# Redesigning a nanobody against a YfiR family protein

The target is a YfiR family protein from Bacteroidota, or possibly one domain of it.

Target sequence: MTLKNKYIILLLYLLFANALQAQVSEYNHKAAFIERFTRFIEWPNSIERDTFKLAVIGKTPLKATLSELFIDLKIKGHNVELIYTNNLNDLTKVNLIFISKSEKKRINEILAFTDKYPILTIGDSKGFCDKGVHINMYVDDNYIRYEINQDAIEKSDLKVSSQLLSSAKIIKSND

Starting nanobody, numbered sequentially along its chain: QVQLQESGGGLVQAGGSLRLSCAASGNPSGLLIMGWYRQAPGKEREFVAAIFVDGDTQYADSVKGRFTISRDNAKNTVYLQMNSLKPEDTAVYYCASLLVRYWGQGTQVTVSS

Backbone model:
Amino acid sequence: MTLKNKYIILLLYLLFANALQAQVSEYNHKAAFIERFTRFIEWPNSIERDTFKLAVIGKTPLKATLSELFIDLKIKGHNVELIYTNNLNDLTKVNLIFISKSEKKRINEILAFTDKYPILTIGDSKGFCDKGVHINMYVDDNYIRYEINQDAIEKSDLKVSSQLLSSAKIIKSND
Amino acid sequence: QVQLQESGGGLVQAGGSLRLSCAASGNPSGLLIMGWYRQAPGKEREFVAAIFVDGDTQYADSVKGRFTISRDNAKNTVYLQMNSLKPEDTAVYYCASLLVRYWGQGTQVTVSS
């Protein structure tokens, strides 16, 4: 192995390590934003048990960061129960669903189920709010920003703070 | 990559006060949520308080109203103001990062009755 090839291999390793660190930082921020969003939402019924049920549908790095975040931290004063599934039948009585981009082809099916219940829907894939997801996170110039589908929120049994709306890019559904 | 260093521990009488400090060094980009934990002899380490980068806080029930967590983002420093201290607050107190787990070495707080 030549000295030039050794430097090329080292450089590729460093680029991979740097890219992995950037992805970890992105999903740490997204996890923190999910907790923050819950502070500005009121569900129509008090959480009757001592848990807040947070489901994740699809494949996403966010599962690990949500697990770390909610070891000791609570939502609405309640311990958090994390539900990782691809099965809609597992989503009975959840409070919040994160919908991965891997579920793009199922998004209408998922929303047809969740629209029946006061479930906050959050995604991080372009176009999700256009289809009726309540909140969609995106990265803009290394910052997490978010869109809100105001029509979908207004149709839900959820109450949303004006503070959350004032900081969002507002998305209106077509008729 | 991140180093956490606590200071401010010591011996105090019941009813007294102490202020703990936690200075973060290195690249603190992962310090979105900082906290304090404590471990009494023979007990598991327990959560005390957390502070988010936006200033929001959470507290263990056993310390609510007596302890206040705060942060100075310009100094990358987190504080724990401990008032109305009780003998059961005696423990080693650890500063921590919650999303990326970094721990300080701990500082002893001893509350005499």

All structures and shifts in binding here are computed predictions, and none has been confirmed by experiment.

## Round 1: Q58D + L98F

In the binder, Q58 of CDR2 and L98 of CDR3 both rest against target L73, and Q58 also hydrogen-bonds to the backbone of target K74. A quick computational pass suggests that Q58D + L98F hurts binding badly.

The variant has no reliable placement on the target. Aspartate may be too short for the backbone bond, or phenylalanine may crowd L73. The starting design remains the parent sequence.

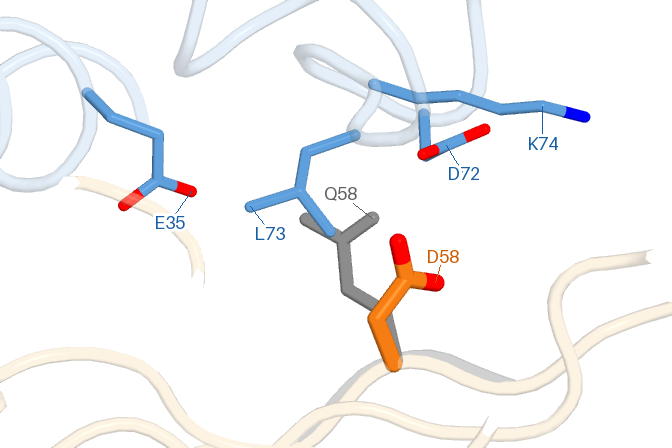
Q58D, overlaid on the parent's pose near target E35, D72, L73 and K74, with the old side chain gray, the new one orange and target residues blue. These views use one predicted model apiece and draw its polar contacts as dashes; some don't hold up in repeat predictions, and the text doesn't count them.

## Round 2: S29A + L98E

Binder S29, in CDR1, has no stable contact, while L98 touches target L73. Predicted affinity for the S29A + L98E variant goes down sharply.

No dependable binding geometry emerges. A charged glutamate plausibly makes a poor partner for the target's leucine, although the alanine could also contribute.

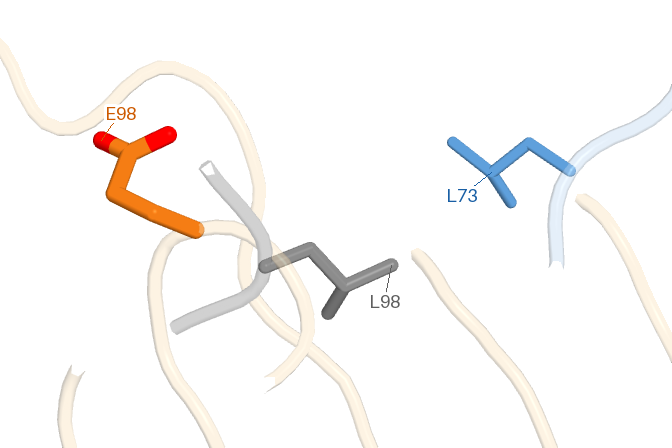
L98E, overlaid on the parent's pose beside target L73.

## Round 3: S29R + L99K

Binder L99, in CDR3, lies against target N28 and L69, whereas S29 has no regular partner. Should the binder carry S29R + L99K, its affinity is expected to fall steeply.

The complex is too uncertain to read contacts from. One possible cost is placing lysine's charge against the nonpolar target L69.

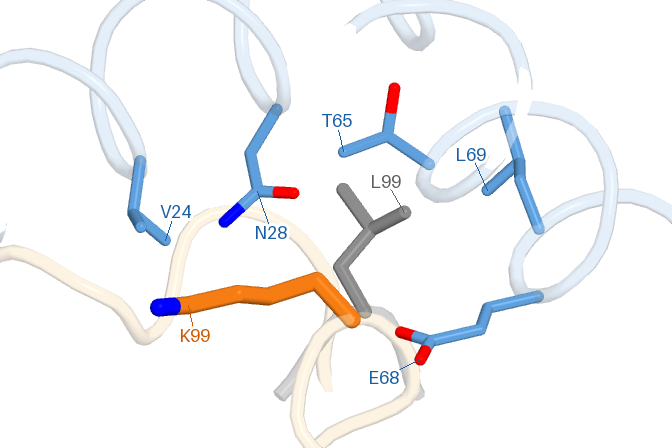
L99K with target V24, N28, T65, E68 and L69.

## Round 4: F52M + R101D

Binder F52, in CDR2, touches target E35 and L73. R101, in CDR3, forms salt bridges with target E68 and D72. In the prediction, F52M + R101D seems to hurt binding greatly.

The variant cannot be positioned with confidence. Aspartate would face two acidic target residues, so repulsion is a likely factor, though its effect cannot be separated from methionine's.

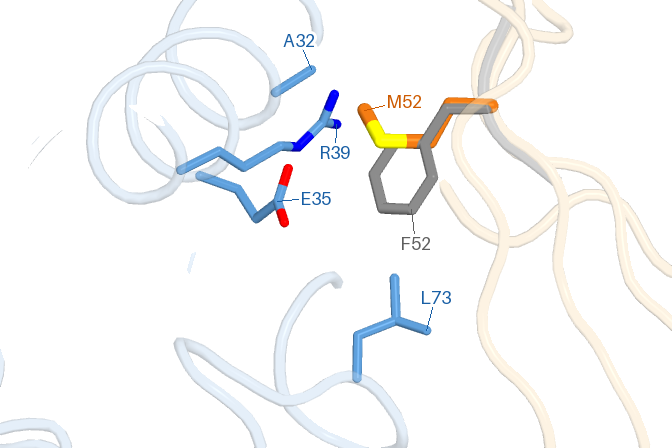
F52M, overlaid on the parent's pose near target A32, E35, R39 and L73.

## Round 5: F52K + L99K

Binder F52 covers target E35 and L73, and L99 covers target N28 and L69. Predicted affinity for the double lysine variant drops far below the parent's.

Again no trustworthy arrangement appears. Both changes put a charge where a hydrophobic side chain met a target leucine, which probably makes that surface harder to bury.

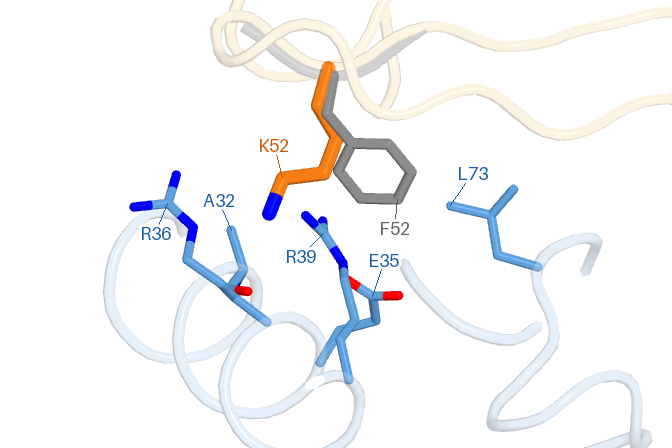
F52K, overlaid on the parent's pose near target A32, E35, R36, R39 and L73.

## Round 6: F52Y + L99N

The same binder positions, 52 by target E35 and L73 and 99 by target N28 and L69, now receive uncharged polar groups. With F52Y + L99N, affinity is expected to fall.

Y52 hydrogen-bonds to target E35 and touches R39 but leaves L73. N99 keeps only a backbone hydrogen bond to target N28, and binder R101 loses its bridge to target D72. The new polar bonds apparently do not repay the lost contacts.

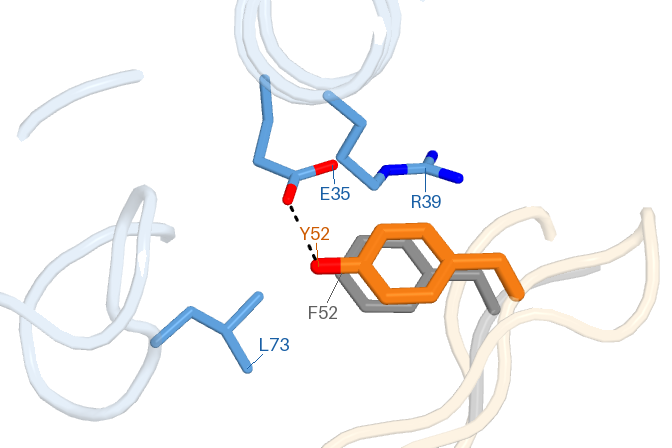
F52Y with target E35, R39 and L73.

## Round 7: S29F + F52L

Binder S29 lacks a lasting contact, and F52 leans on target E35 and L73. A quick computed look at S29F + F52L points to much weaker binding.

With no reliable model of the complex, it is unclear whether added bulk in CDR1 or the missing ring in CDR2 is responsible.

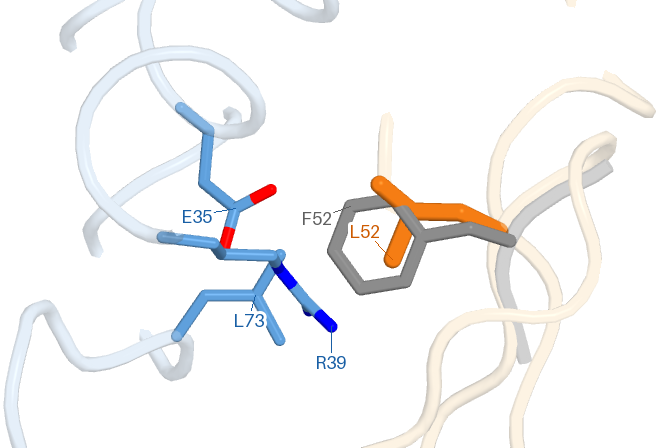
F52L with target E35, R39 and L73.

## Round 8: F52L + Q58E

Binder F52 and Q58 share target L73, with F52 also reaching E35 and Q58 bonding to the K74 backbone. Predicted affinity for F52L + Q58E goes down by a wide margin.

The binding geometry is again uncertain. Glutamate matches glutamine in size but lacks its hydrogen-bond donor, which the target backbone may need.

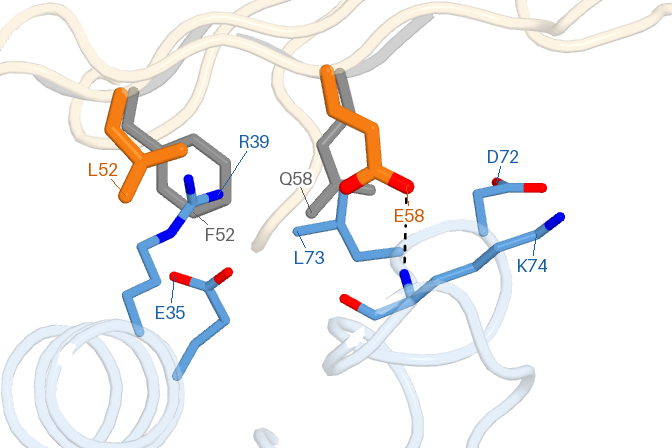
Q58E and F52L with target E35, R39, D72, L73 and K74.

## Round 9: L31F + F52L

Binder L31, in CDR1, makes no consistent contact, while F52 meets target E35 and L73. Should the binder carry L31F + F52L, its affinity is predicted to rise.

L52 retains only target L73, and F31 has no stable contact either. Nearby, however, binder S29 now touches target S25 and N28 and hydrogen-bonds to N28. F52L also appears in two losing pairs, so its partner change evidently matters, and F31 may help indirectly by repositioning CDR1. Both changes enter the parent sequence.

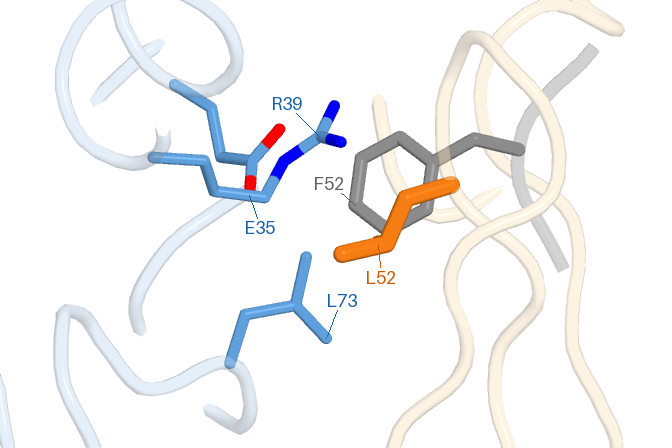
F52L beside target E35, R39 and L73.

## Round 10: I33F + L98F

In the new parent sequence, I33 of CDR1 sits against target A32 and L69, and L98 against target L73. On a computational pass, I33F + L98F seems to hurt binding.

Both rings keep those contacts, while F33 adds target E35 and L73 and F98 adds target D72. The contacts alone do not explain the decline, but the rings may be too bulky for a comfortable fit.

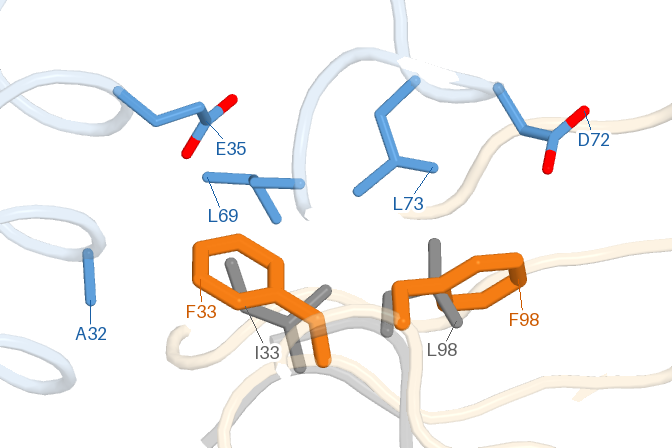
I33F and L98F with target A32, E35, L69, D72 and L73.

## Round 11: S29Y + V53Y

Binder S29 contacts target S25 and bonds to N28, while V53 of CDR2 only grazes target A32, R36 and R39. Predicted affinity for S29Y + V53Y goes down.

Y29 touches target Q21 and S25 but gives up N28, and Y53 finds no steady partner. Binder L32 and I33 lose target A32, and R101 loses target I71. The larger side chains may push the binder out of position.

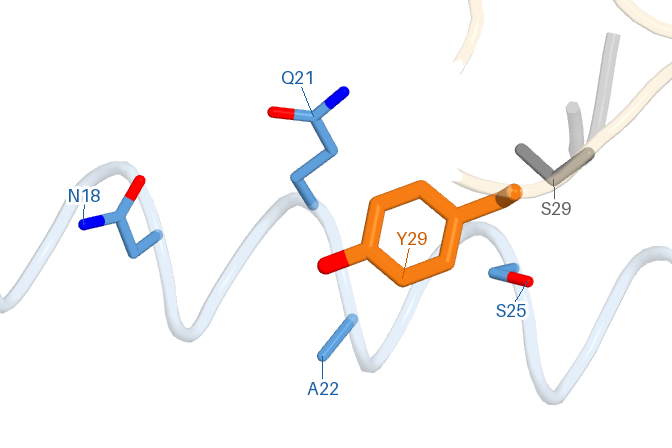
S29Y with target N18, Q21, A22 and S25, the parent overlaid on the variant's pose.

## Round 12: D56G + R101N

Binder D56, in CDR2, forms a salt bridge with target R39. R101 bridges to target E68 and D72 and touches I71. With D56G + R101N, affinity is expected to fall a long way.

G56 scarcely reaches R39, N101 holds no stable contact, and binder S29 lets go of target N28. Losing charge pairing on two parts of the target at once is a plausible cause.

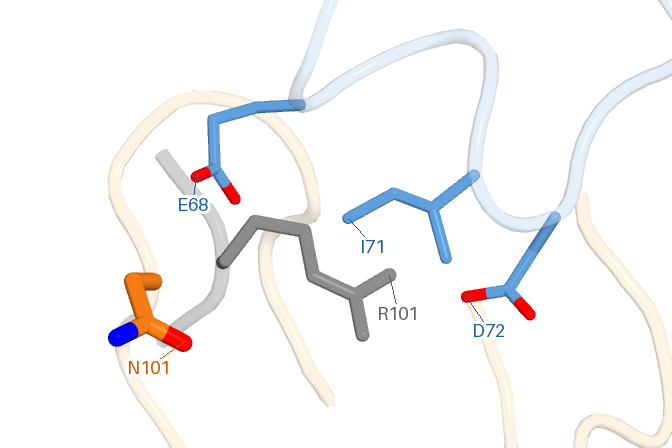
R101N with target E68, I71 and D72.

## Round 13: L52K + D54E

In the binder's CDR2, L52 touches target L73 and D54 pairs with target R36. The computed verdict on L52K + D54E is much weaker binding.

E54 preserves the R36 bridge. K52 gains a bridge to target E35, but abandons L73 and approaches the positive R39, while binder L32 and I33 lose target A32. Repulsion and lost packing may outweigh the new salt bridge.

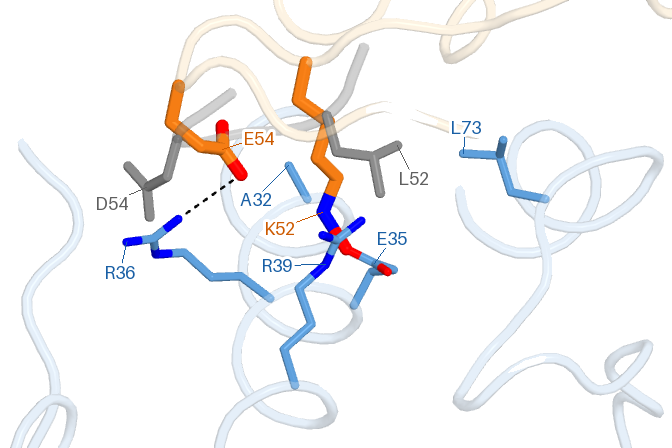
L52K and D54E with target A32, E35, R36, R39 and L73.

## Round 14: S29W + L98F

Binder S29 nestles against target S25 and N28, and L98 against target L73. Predicted affinity for S29W + L98F drops steeply.

F98 still meets L73, but W29 touches target A22 and S25 without bonding to N28. Binder L32 and I33 lose target A32, and I33 also loses L69. This suggests that added bulk dislodges CDR1, though either change could contribute.

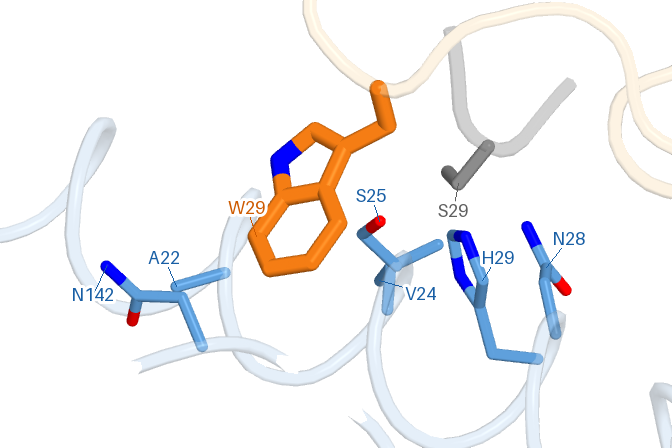
S29W with target A22, V24, S25, N28, H29 and N142.

## Round 15: I33A + D56P

Binder I33 contacts target A32 and L69, and D56 lies against target R39 in a salt bridge. Should the binder carry I33A + D56P, its affinity is predicted to rise greatly.

A33 merely brushes L69, and P56 touches R39 without a charge pair, so the contacts offer no direct explanation. Proline may stiffen CDR2, or alanine may relieve crowding, but neither is tested alone. Both changes join the parent sequence.

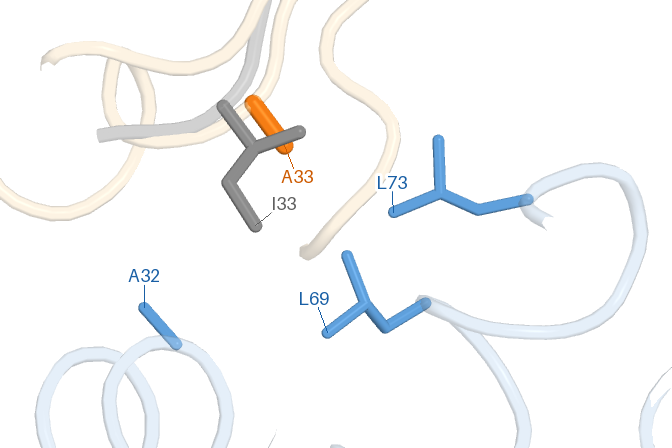
I33A with target A32, L69 and L73.

## Round 16: S29Y + L32Y

In the binder's CDR1, S29 engages target S25 and N28, and L32 spans target N28, H29 and A32. A quick prediction for S29Y + L32Y indicates a large loss of binding.

Y29 now touches only target H29. Y32 hydrogen-bonds to target E35, R39 and the A32 backbone, but binder D54 loses its bridge to target R36. The tyrosines seem to displace interactions worth more than those they add.

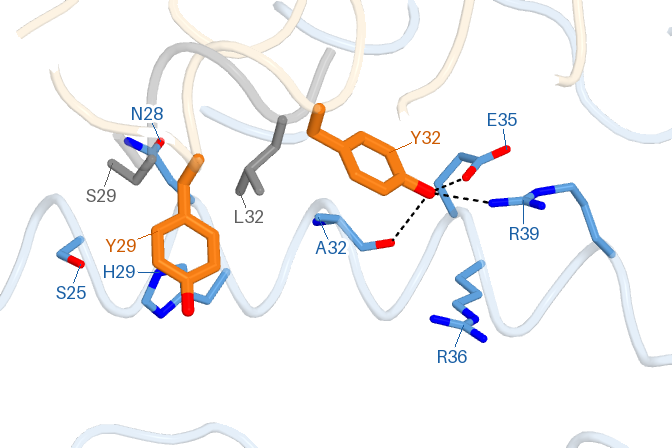
L32Y and S29Y with target S25, N28, H29, A32, E35, R36 and R39.

## Round 17: D54G + Q58N

Binder D54 bridges to target R36 and R39. Q58 touches target L73 and K74 and bonds to the K74 backbone. Predicted affinity for D54G + Q58N goes down sharply.

N58 keeps L73 and the backbone bond, but G54 forms neither bridge. Binder S29 also loses target N28, despite new contacts elsewhere. The missing negative charge is a likely cause, though it is not isolated.

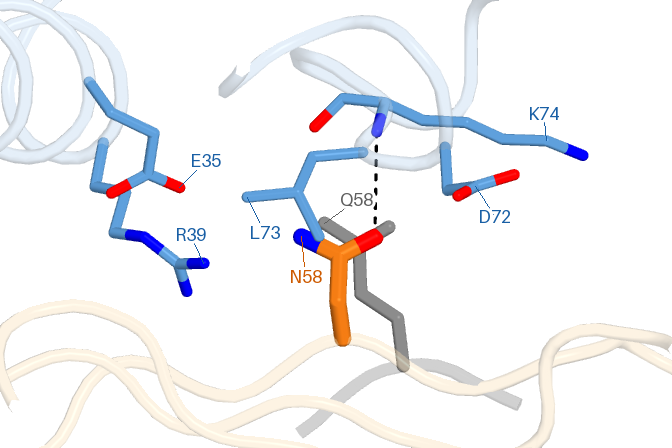
Q58N with target E35, R39, D72, L73 and K74.

## What the predictions favor

The best design comes from round 15 and carries L31F + I33A + F52L + D56P. Its predicted binding is far better than the starting nanobody's.

Final sequence: QVQLQESGGGLVQAGGSLRLSCAASGNPSGFLAMGWYRQAPGKEREFVAAILVDGPTQYADSVKGRFTISRDNAKNTVYLQMNSLKPEDTAVYYCASLLVRYWGQGTQVTVSS

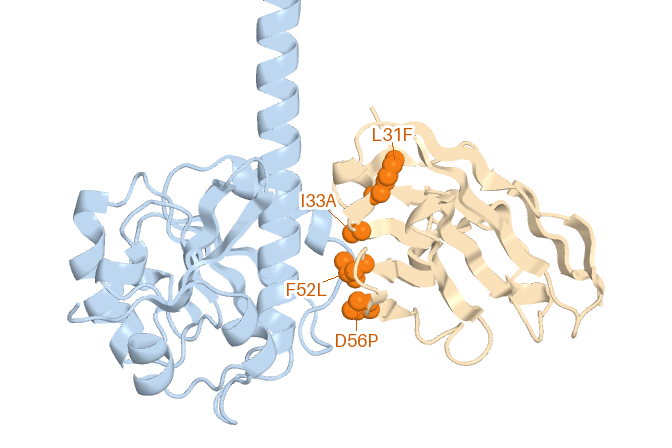
The final complex, with the target pale blue, the binder pale orange and side chains that differ from the start as orange spheres.

The predictions favor complementary charges at two sites: binder D54 facing target R36 and R39, and binder R101 facing target E68 and D72. They favor leucines for packing, with binder L98 on target L73, L99 on target N28 and L69, and L32 on target N28, H29 and A32. Hydrogen bonds run from the small S29 to target N28, from Q58 to the target K74 backbone, and from framework Y37 to target D72, which framework F47 also touches.

Because every change is tested in a pair, advice on single binder positions is tentative. The predictions support keeping F31 with L52, and the small A33 with the rigid P56. They argue against aromatic bulk at 29, 32, 33 and 98, charges at 52, 98 and 99, acids at 58, and removing the charge at 54 or 101.